# Side-chain edits at a minibinder interface with a streptococcal DUF3284 protein

The target is a DUF3284 domain-containing protein from Streptococcus, and the sequence shown may represent a single domain. Its site combines helices, strands and loops, with many hydrophobic residues among polar and charged ones. All structures and binding changes described here come from a computational model rather than from experiment.

Target sequence: MEIIKTADVSITALFQVVTDSLKRDYHENTLKKLTDEAIVPGLNYIKTFGSSQQHQIKVVVENFDAPNQYVVSFHSNRGKQTISYHFKALEANKTLIAYAQDLQASDIFQKGNRFLMNTVFKKSIEKQTQAQLDALVMHAKDLDTSEKERQS

Starting binder: MTLKEQVIEQIKEAEKALKDREKAIKKAIKNGEDPGDGLGPFANPEFLIKYFKAAELLTKYLEELEKQ

The 68-residue binder meets the site with two helices and their connecting loop. Each variant is compared with the parent sequence, the best design up to that point. Residues belong to the binder unless identified as the target's.

## The connecting loop and its neighboring helices

Leu18Lys/Phe42Leu/Leu48Phe reduces predicted binding and is not retained. Leu18 lies against target Phe121, Ser124, Ile125 and Gln128, whereas lysine keeps only the last. Loop residue 42 leaves target Leu22 and Phe74 for a patch around Tyr85. These changes may outweigh the wider strand contact of Phe48.

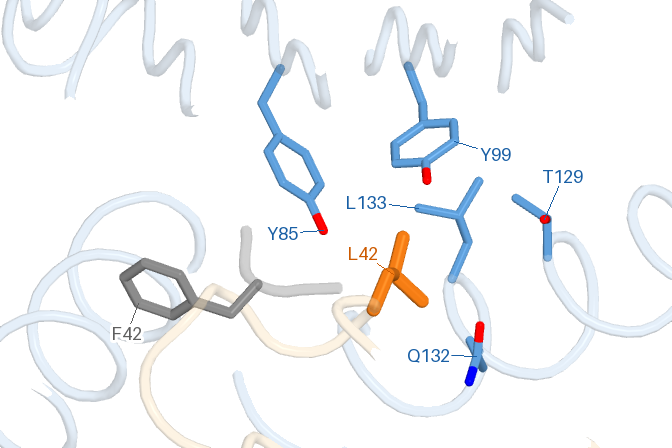
Phe42Leu near target Tyr85, Tyr99 and Leu133, with the old binder superposed on the new pose; old side chains are gray, new ones orange and target residues blue. Only one of the repeated predictions is pictured each time, with dashes for its possible hydrogen bonds; the text follows the consensus of the predictions, so the two can differ.

Glu15Lys/Glu33Asp/Pro41Val gives a predicted gain and becomes the parent sequence. On the first helix, Lys15 preserves the contact with target Phe121 and adds packing and a hydrogen bond to the backbone of target Val120. Lysine's long chain and terminal amine suit this dual role. Asp33 and Val41 only graze the target, making Lys15 the likeliest contributor.

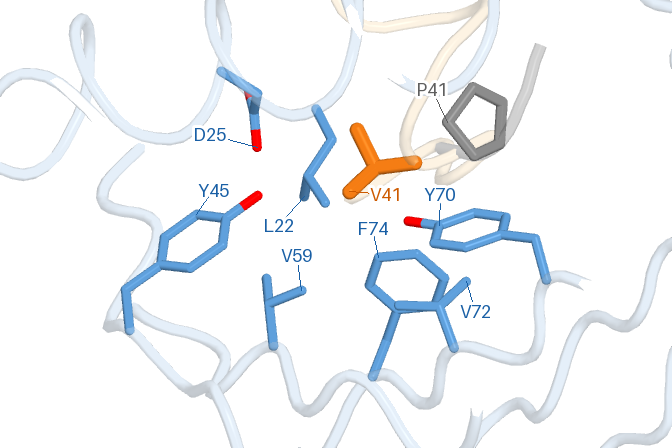
Pro41Val near target Leu22, Tyr45 and Tyr70.

With Ala43Pro/Asn44Ser/Leu48Phe, predicted binding is essentially unchanged, and the parent sequence stays. Pro43 and Phe48 cover more of the target strands, including Gln81, while Ser44 gives up asparagine's hydrogen bond to target Gln128. The effects may cancel or may each be small.

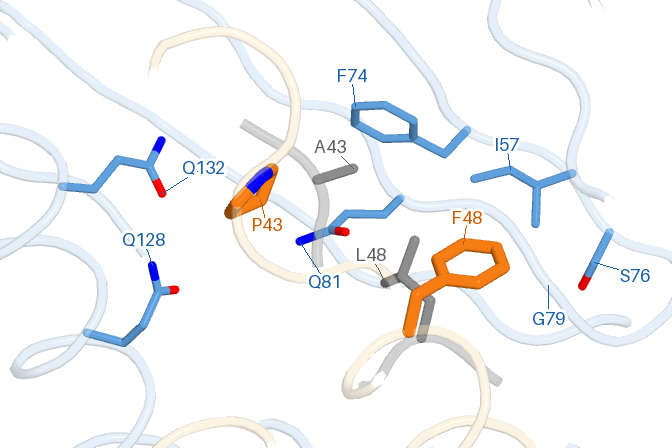
Leu48Phe and Ala43Pro near target Ile57, Phe74 and Gln81.

Gly38Leu/Leu39Gly/Leu58Ser is also about neutral in the prediction and is set aside. Position 39 loses its contacts with target Val17 and His139, and Leu38 finds no stable partner. On the second helix, Ser58 no longer reaches target Phe115 or Leu116, suggesting that this hydrophobic contact is dispensable.

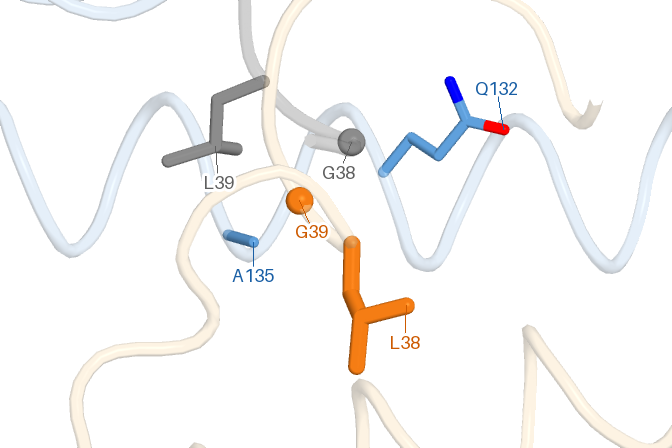
Leu39Gly and Gly38Leu near target Gln132 and Ala135, with the old binder superposed.

Ala14Glu/Lys15Thr/Pro45Leu produces a large predicted loss and is dropped. Threonine lacks the hydrogen bond from Lys15 to target Val120, and Glu14 places a charge against target Phe121. Leu45 touches more strand residues, but replacing proline may unsettle the start of the second helix.

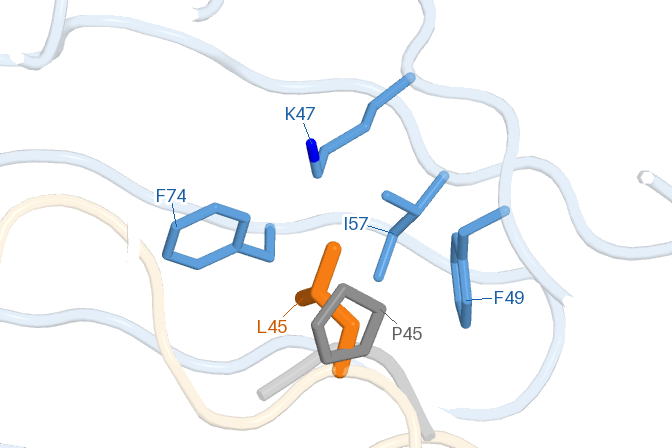
Pro45Leu near target Lys47, Phe49, Ile57 and Phe74.

Leu18Ile/Gly40Lys/Val41Asn improves predicted binding and is adopted as the parent sequence. Where valine makes only a glancing contact, Asn41 hydrogen-bonds to target Tyr45 and Tyr70, bonds through its backbone to target Ser21, and rests against target Leu22 and Asp25. A small amide, both donor and acceptor, suits the tyrosine hydroxyls. Lys40 contacts little and Ile18 loses target Phe121, so Asn41 probably drives the gain.

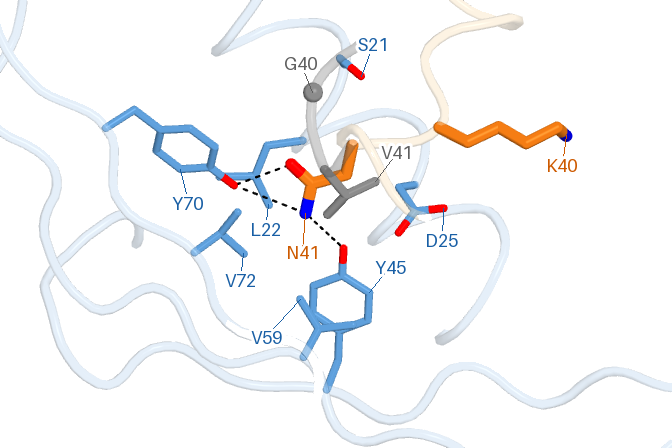
Val41Asn and Gly40Lys near target Ser21, Asp25, Tyr45 and Tyr70.

Asp33Asn/Asn41Gly/Ala55Ile is predicted to bind much worse and is discarded. Glycine removes the whole Asn41 network, while position 33 remains marginal. Ile55 adds target Phe109 and Gly112 to alanine's contact with Asn113, though its bulk may crowd the second helix.

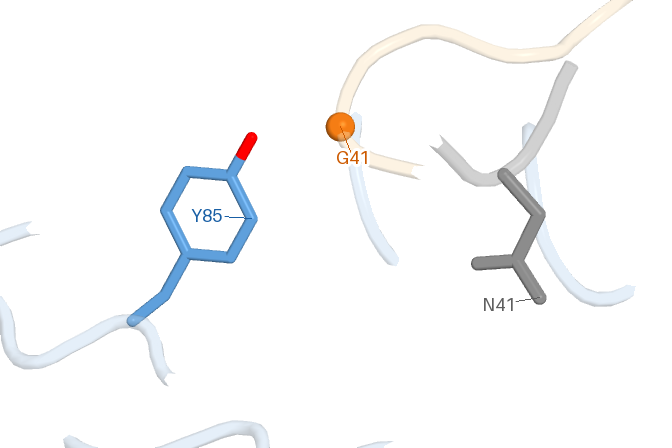
Asn41Gly near target Tyr85, with the old binder superposed.

## The second helix and the loop leading into it

Ala43Ile/Phe47Arg/Tyr51Phe sharply reduces predicted binding, leaving the parent sequence in place. Arg47 abandons the hydrophobic target pair Phe121 and Ile125, a poor setting for a charge. Phe51 retains tyrosine's packing but loses its hydrogen bonds to target Asn113 and Met117. Ile43 loses target Lys47, and the share of each edit is unresolved.

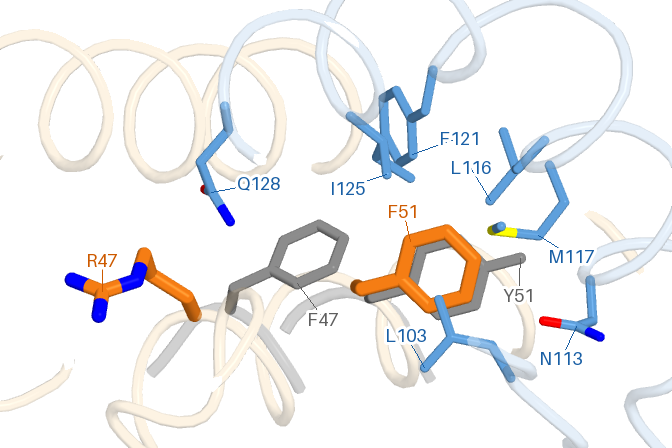
Tyr51Phe and Phe47Arg near target Asn113, Met117, Phe121 and Ile125.

Asn41Lys/Ala54Asp/Glu56Val brings a large predicted loss and is not kept. The model cannot place this variant reliably, so its contacts are unknown. Lysine may fit poorly in the Asn41 site, Asp54 could put a charge near target Leu116, and valine cannot form the salt bridge to target Arg78.

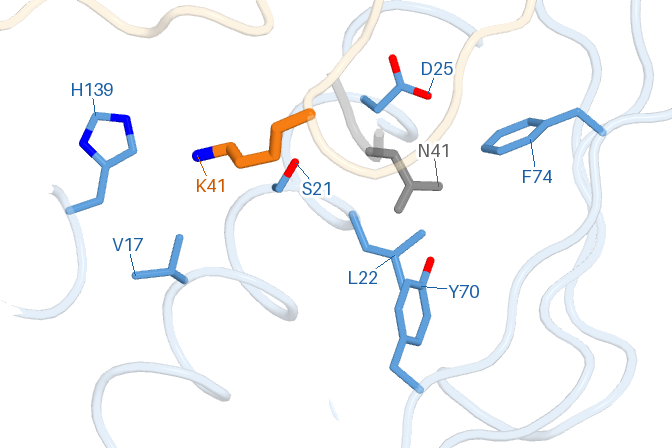
Asn41Lys near target Ser21, Leu22, Asp25 and Tyr70, with the variant superposed on the earlier pose.

Ile18Leu/Asn41Pro/Ala43Ser is expected to hurt binding and is not carried forward. Leu18 regains target Phe121, but proline, lacking both a polar side chain and a backbone NH, makes no persistent contact in place of Asn41. Ser43 also loses target Lys47.

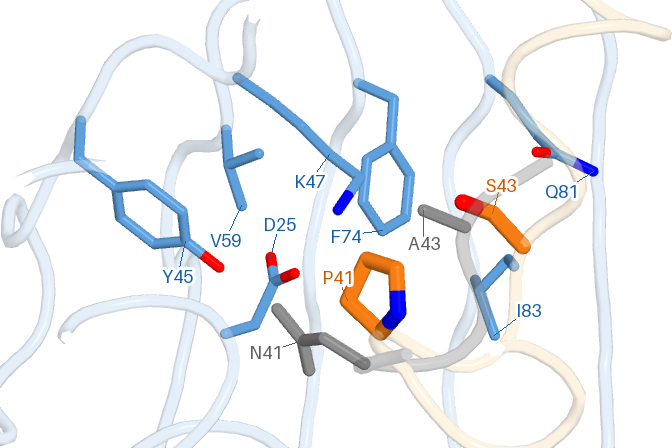
Asn41Pro and Ala43Ser near target Asp25, Tyr45, Lys47 and Phe74.

For Asp34Glu/Asn44Glu/Ala55Ser, predicted binding is reduced, and the parent sequence stands. Residue 34 trades a backbone hydrogen bond to target His139 for a salt bridge with target Arg24, and Ser55 still meets target Asn113. Glu44 loses the bond to target Gln128, but so does the neutral Ser44 variant, leaving no clear cause.

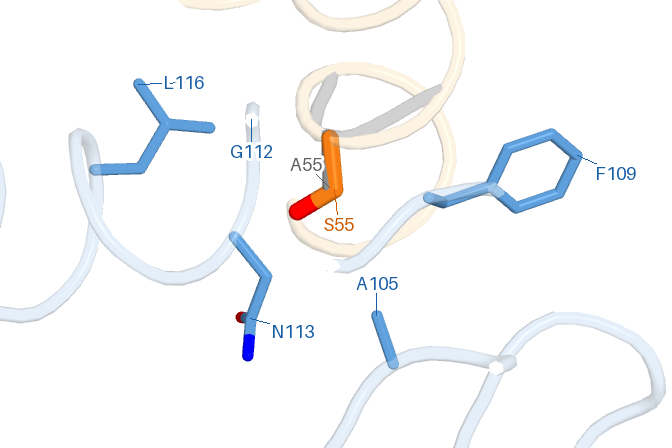
Ala55Ser near target Phe109, Gly112 and Asn113.

Ile11Leu/Ile18Leu/Asn41Pro yields a predicted loss and is left behind. Leu11 loses target Leu116, while Leu18 matches isoleucine's contacts. Pro41 forms a backbone hydrogen bond to target Tyr85 in place of the asparagine network, and Phe42 loses its partners, suggesting that residue 41 helps position the loop.

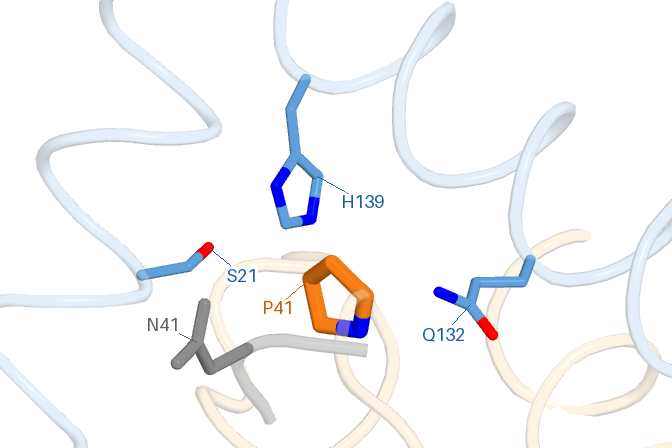
Asn41Pro near target Ser21, Gln132 and His139, with the old binder superposed.

Leu39Lys/Glu46Val/Tyr51Arg is predicted to bind worse and is not adopted. Arg51 hydrogen-bonds to target Gln101 instead of Asn113 and Met117, bringing charge into largely hydrophobic surroundings. Val46 moves from target Phe49 to Gln81 and Gln101, hinting at a shifted helix, while Lys39 remains peripheral.

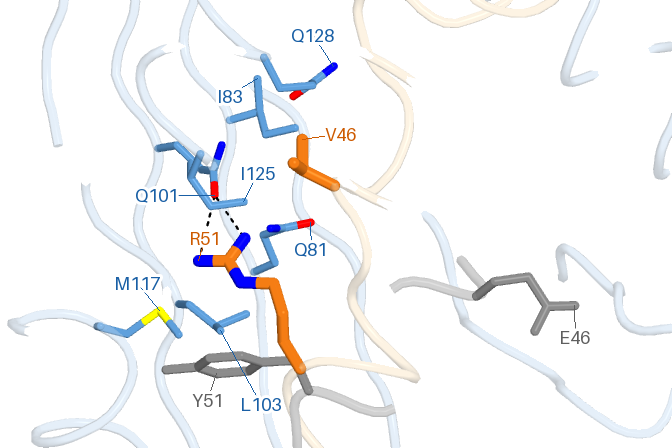
Tyr51Arg and Glu46Val near target Gln81, Gln101, Leu103 and Met117.

## The helical faces and aromatic contacts

Ile25His/Gly36Tyr/Glu56Tyr lowers predicted binding and is set aside. His25 loses isoleucine's packing against target Ala131 and Gln132. Tyr36 merely brushes the target and may restrict the loop, while Tyr56 keeps target Phe109 but loses the salt bridge to Arg78.

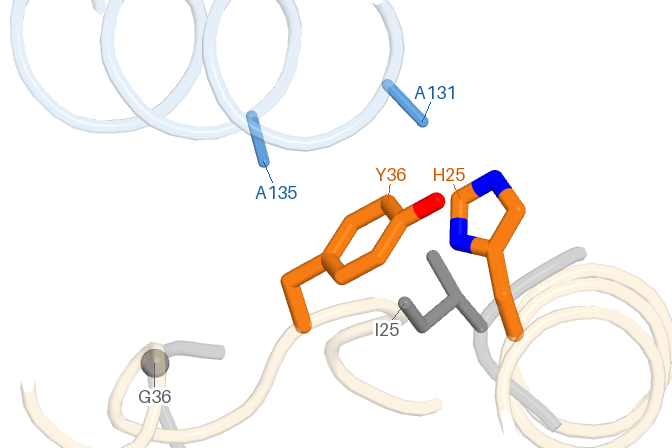
Gly36Tyr and Ile25His near target Ala131 and Ala135, with the old binder superposed.

Glu46Ser/Ile49Thr/Glu56Ser leaves predicted binding about level, so the parent sequence is retained. The smaller residues loosen contact with target Phe49 and Ile57 and remove the salt bridge to target Arg78. That bridge therefore seems an unlikely explanation for the losses with Val56 or Tyr56.

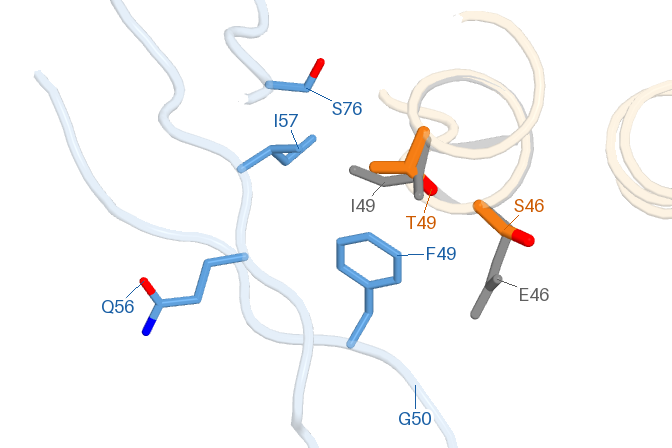
Ile49Thr and Glu46Ser near target Phe49 and Ile57.

Lys26Leu/Ile29Val/Tyr51Asn is expected to hurt binding and is not kept. Asn51 still hydrogen-bonds to target Asn113 but loses the ring's packing against target Leu103 and Leu116, along with both bonds to the target backbone. Polarity alone appears insufficient, although Leu26 and Val29 also weaken contact around target Ala131 and Asp134.

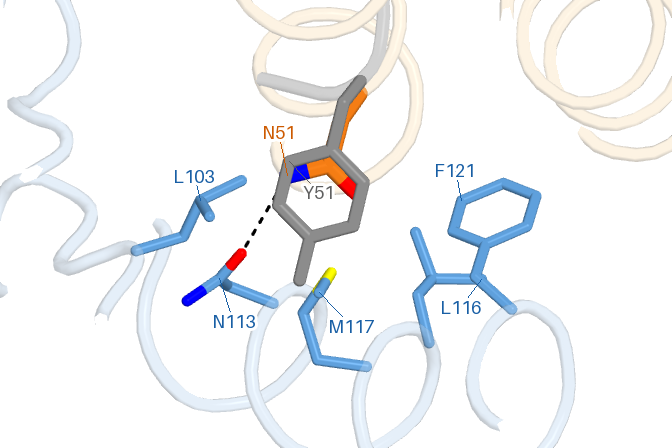
Tyr51Asn near target Leu103, Asn113, Leu116 and Phe121.

Ile11Tyr/Phe42Ser/Phe52Tyr gives a predicted loss and is dropped. Tyr11 exchanges target Leu116 for Val120. Ser42 hydrogen-bonds to target Tyr85 and Gln132 but gives up aromatic packing on Val18 and Tyr70. Tyr52 keeps most contacts and bonds to the backbone of target Lys80. The added polar bonds apparently fail to repay the lost packing.

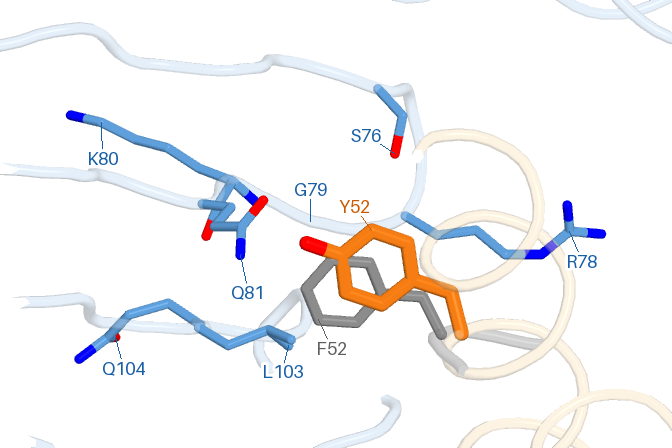
Phe52Tyr near target Arg78, Gly79, Lys80 and Leu103.

With Lys40Pro/Leu48Phe/Phe52Leu, predicted binding falls, and the parent sequence remains. Pro40 gains contacts around target Val18 and Tyr85, and Phe48 again spreads across the strands. Leu52, however, loses target Lys80 and Gln104, and Lys15 loses target Val120. Since Phe48 also occurs in a neutral variant, the smaller residue 52 or a rearranged loop is the likelier cause.

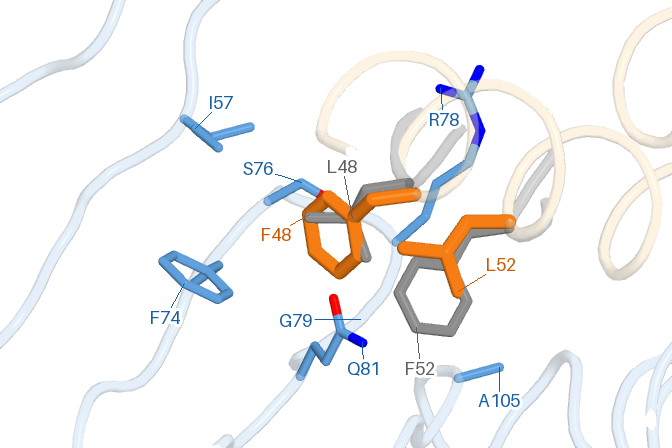
Phe52Leu and Leu48Phe near target Ile57, Phe74, Arg78 and Ala105.

## The interface as a whole

The best design carries Glu15Lys/Leu18Ile/Glu33Asp/Gly40Lys/Pro41Asn. It is predicted to bind far better than the starting binder, with a confidently modelled interface.

Final binder: MTLKEQVIEQIKEAKKAIKDREKAIKKAIKNGDDPGDGLKNFANPEFLIKYFKAAELLTKYLEELEKQ

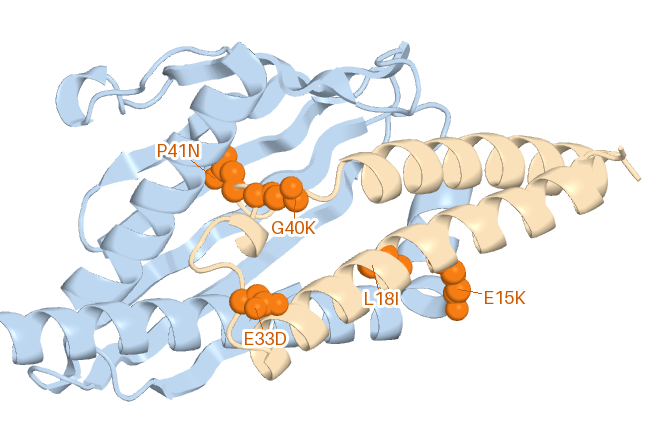
The final complex, with the target pale blue, the binder pale orange and side chains that differ from the start as orange spheres.

Because edits always occur in groups, individual preferences are inferences. The predictions favor two polar anchors: a small amide at position 41 for target Tyr45 and Tyr70, and a long donor at 15 for the backbone of target Val120. Tyrosine at 51 offers both a ring for target Leu103, Leu116 and Phe121 and hydrogen bonds to target Asn113 and Met117.

Around these, the predictions favor phenylalanine at 42, 47 and 52, aliphatic residues at 11, 18 and 25, and alanine at 14 and 55. Positions 46, 49, 56 and 58 appear to tolerate small polar residues, and extra bulk at 48 brings no evident benefit. They argue against introducing charge beside target Phe121 and Ile125, or giving up the hydrogen bonds of Asn41 and Tyr51 for additional contacts elsewhere.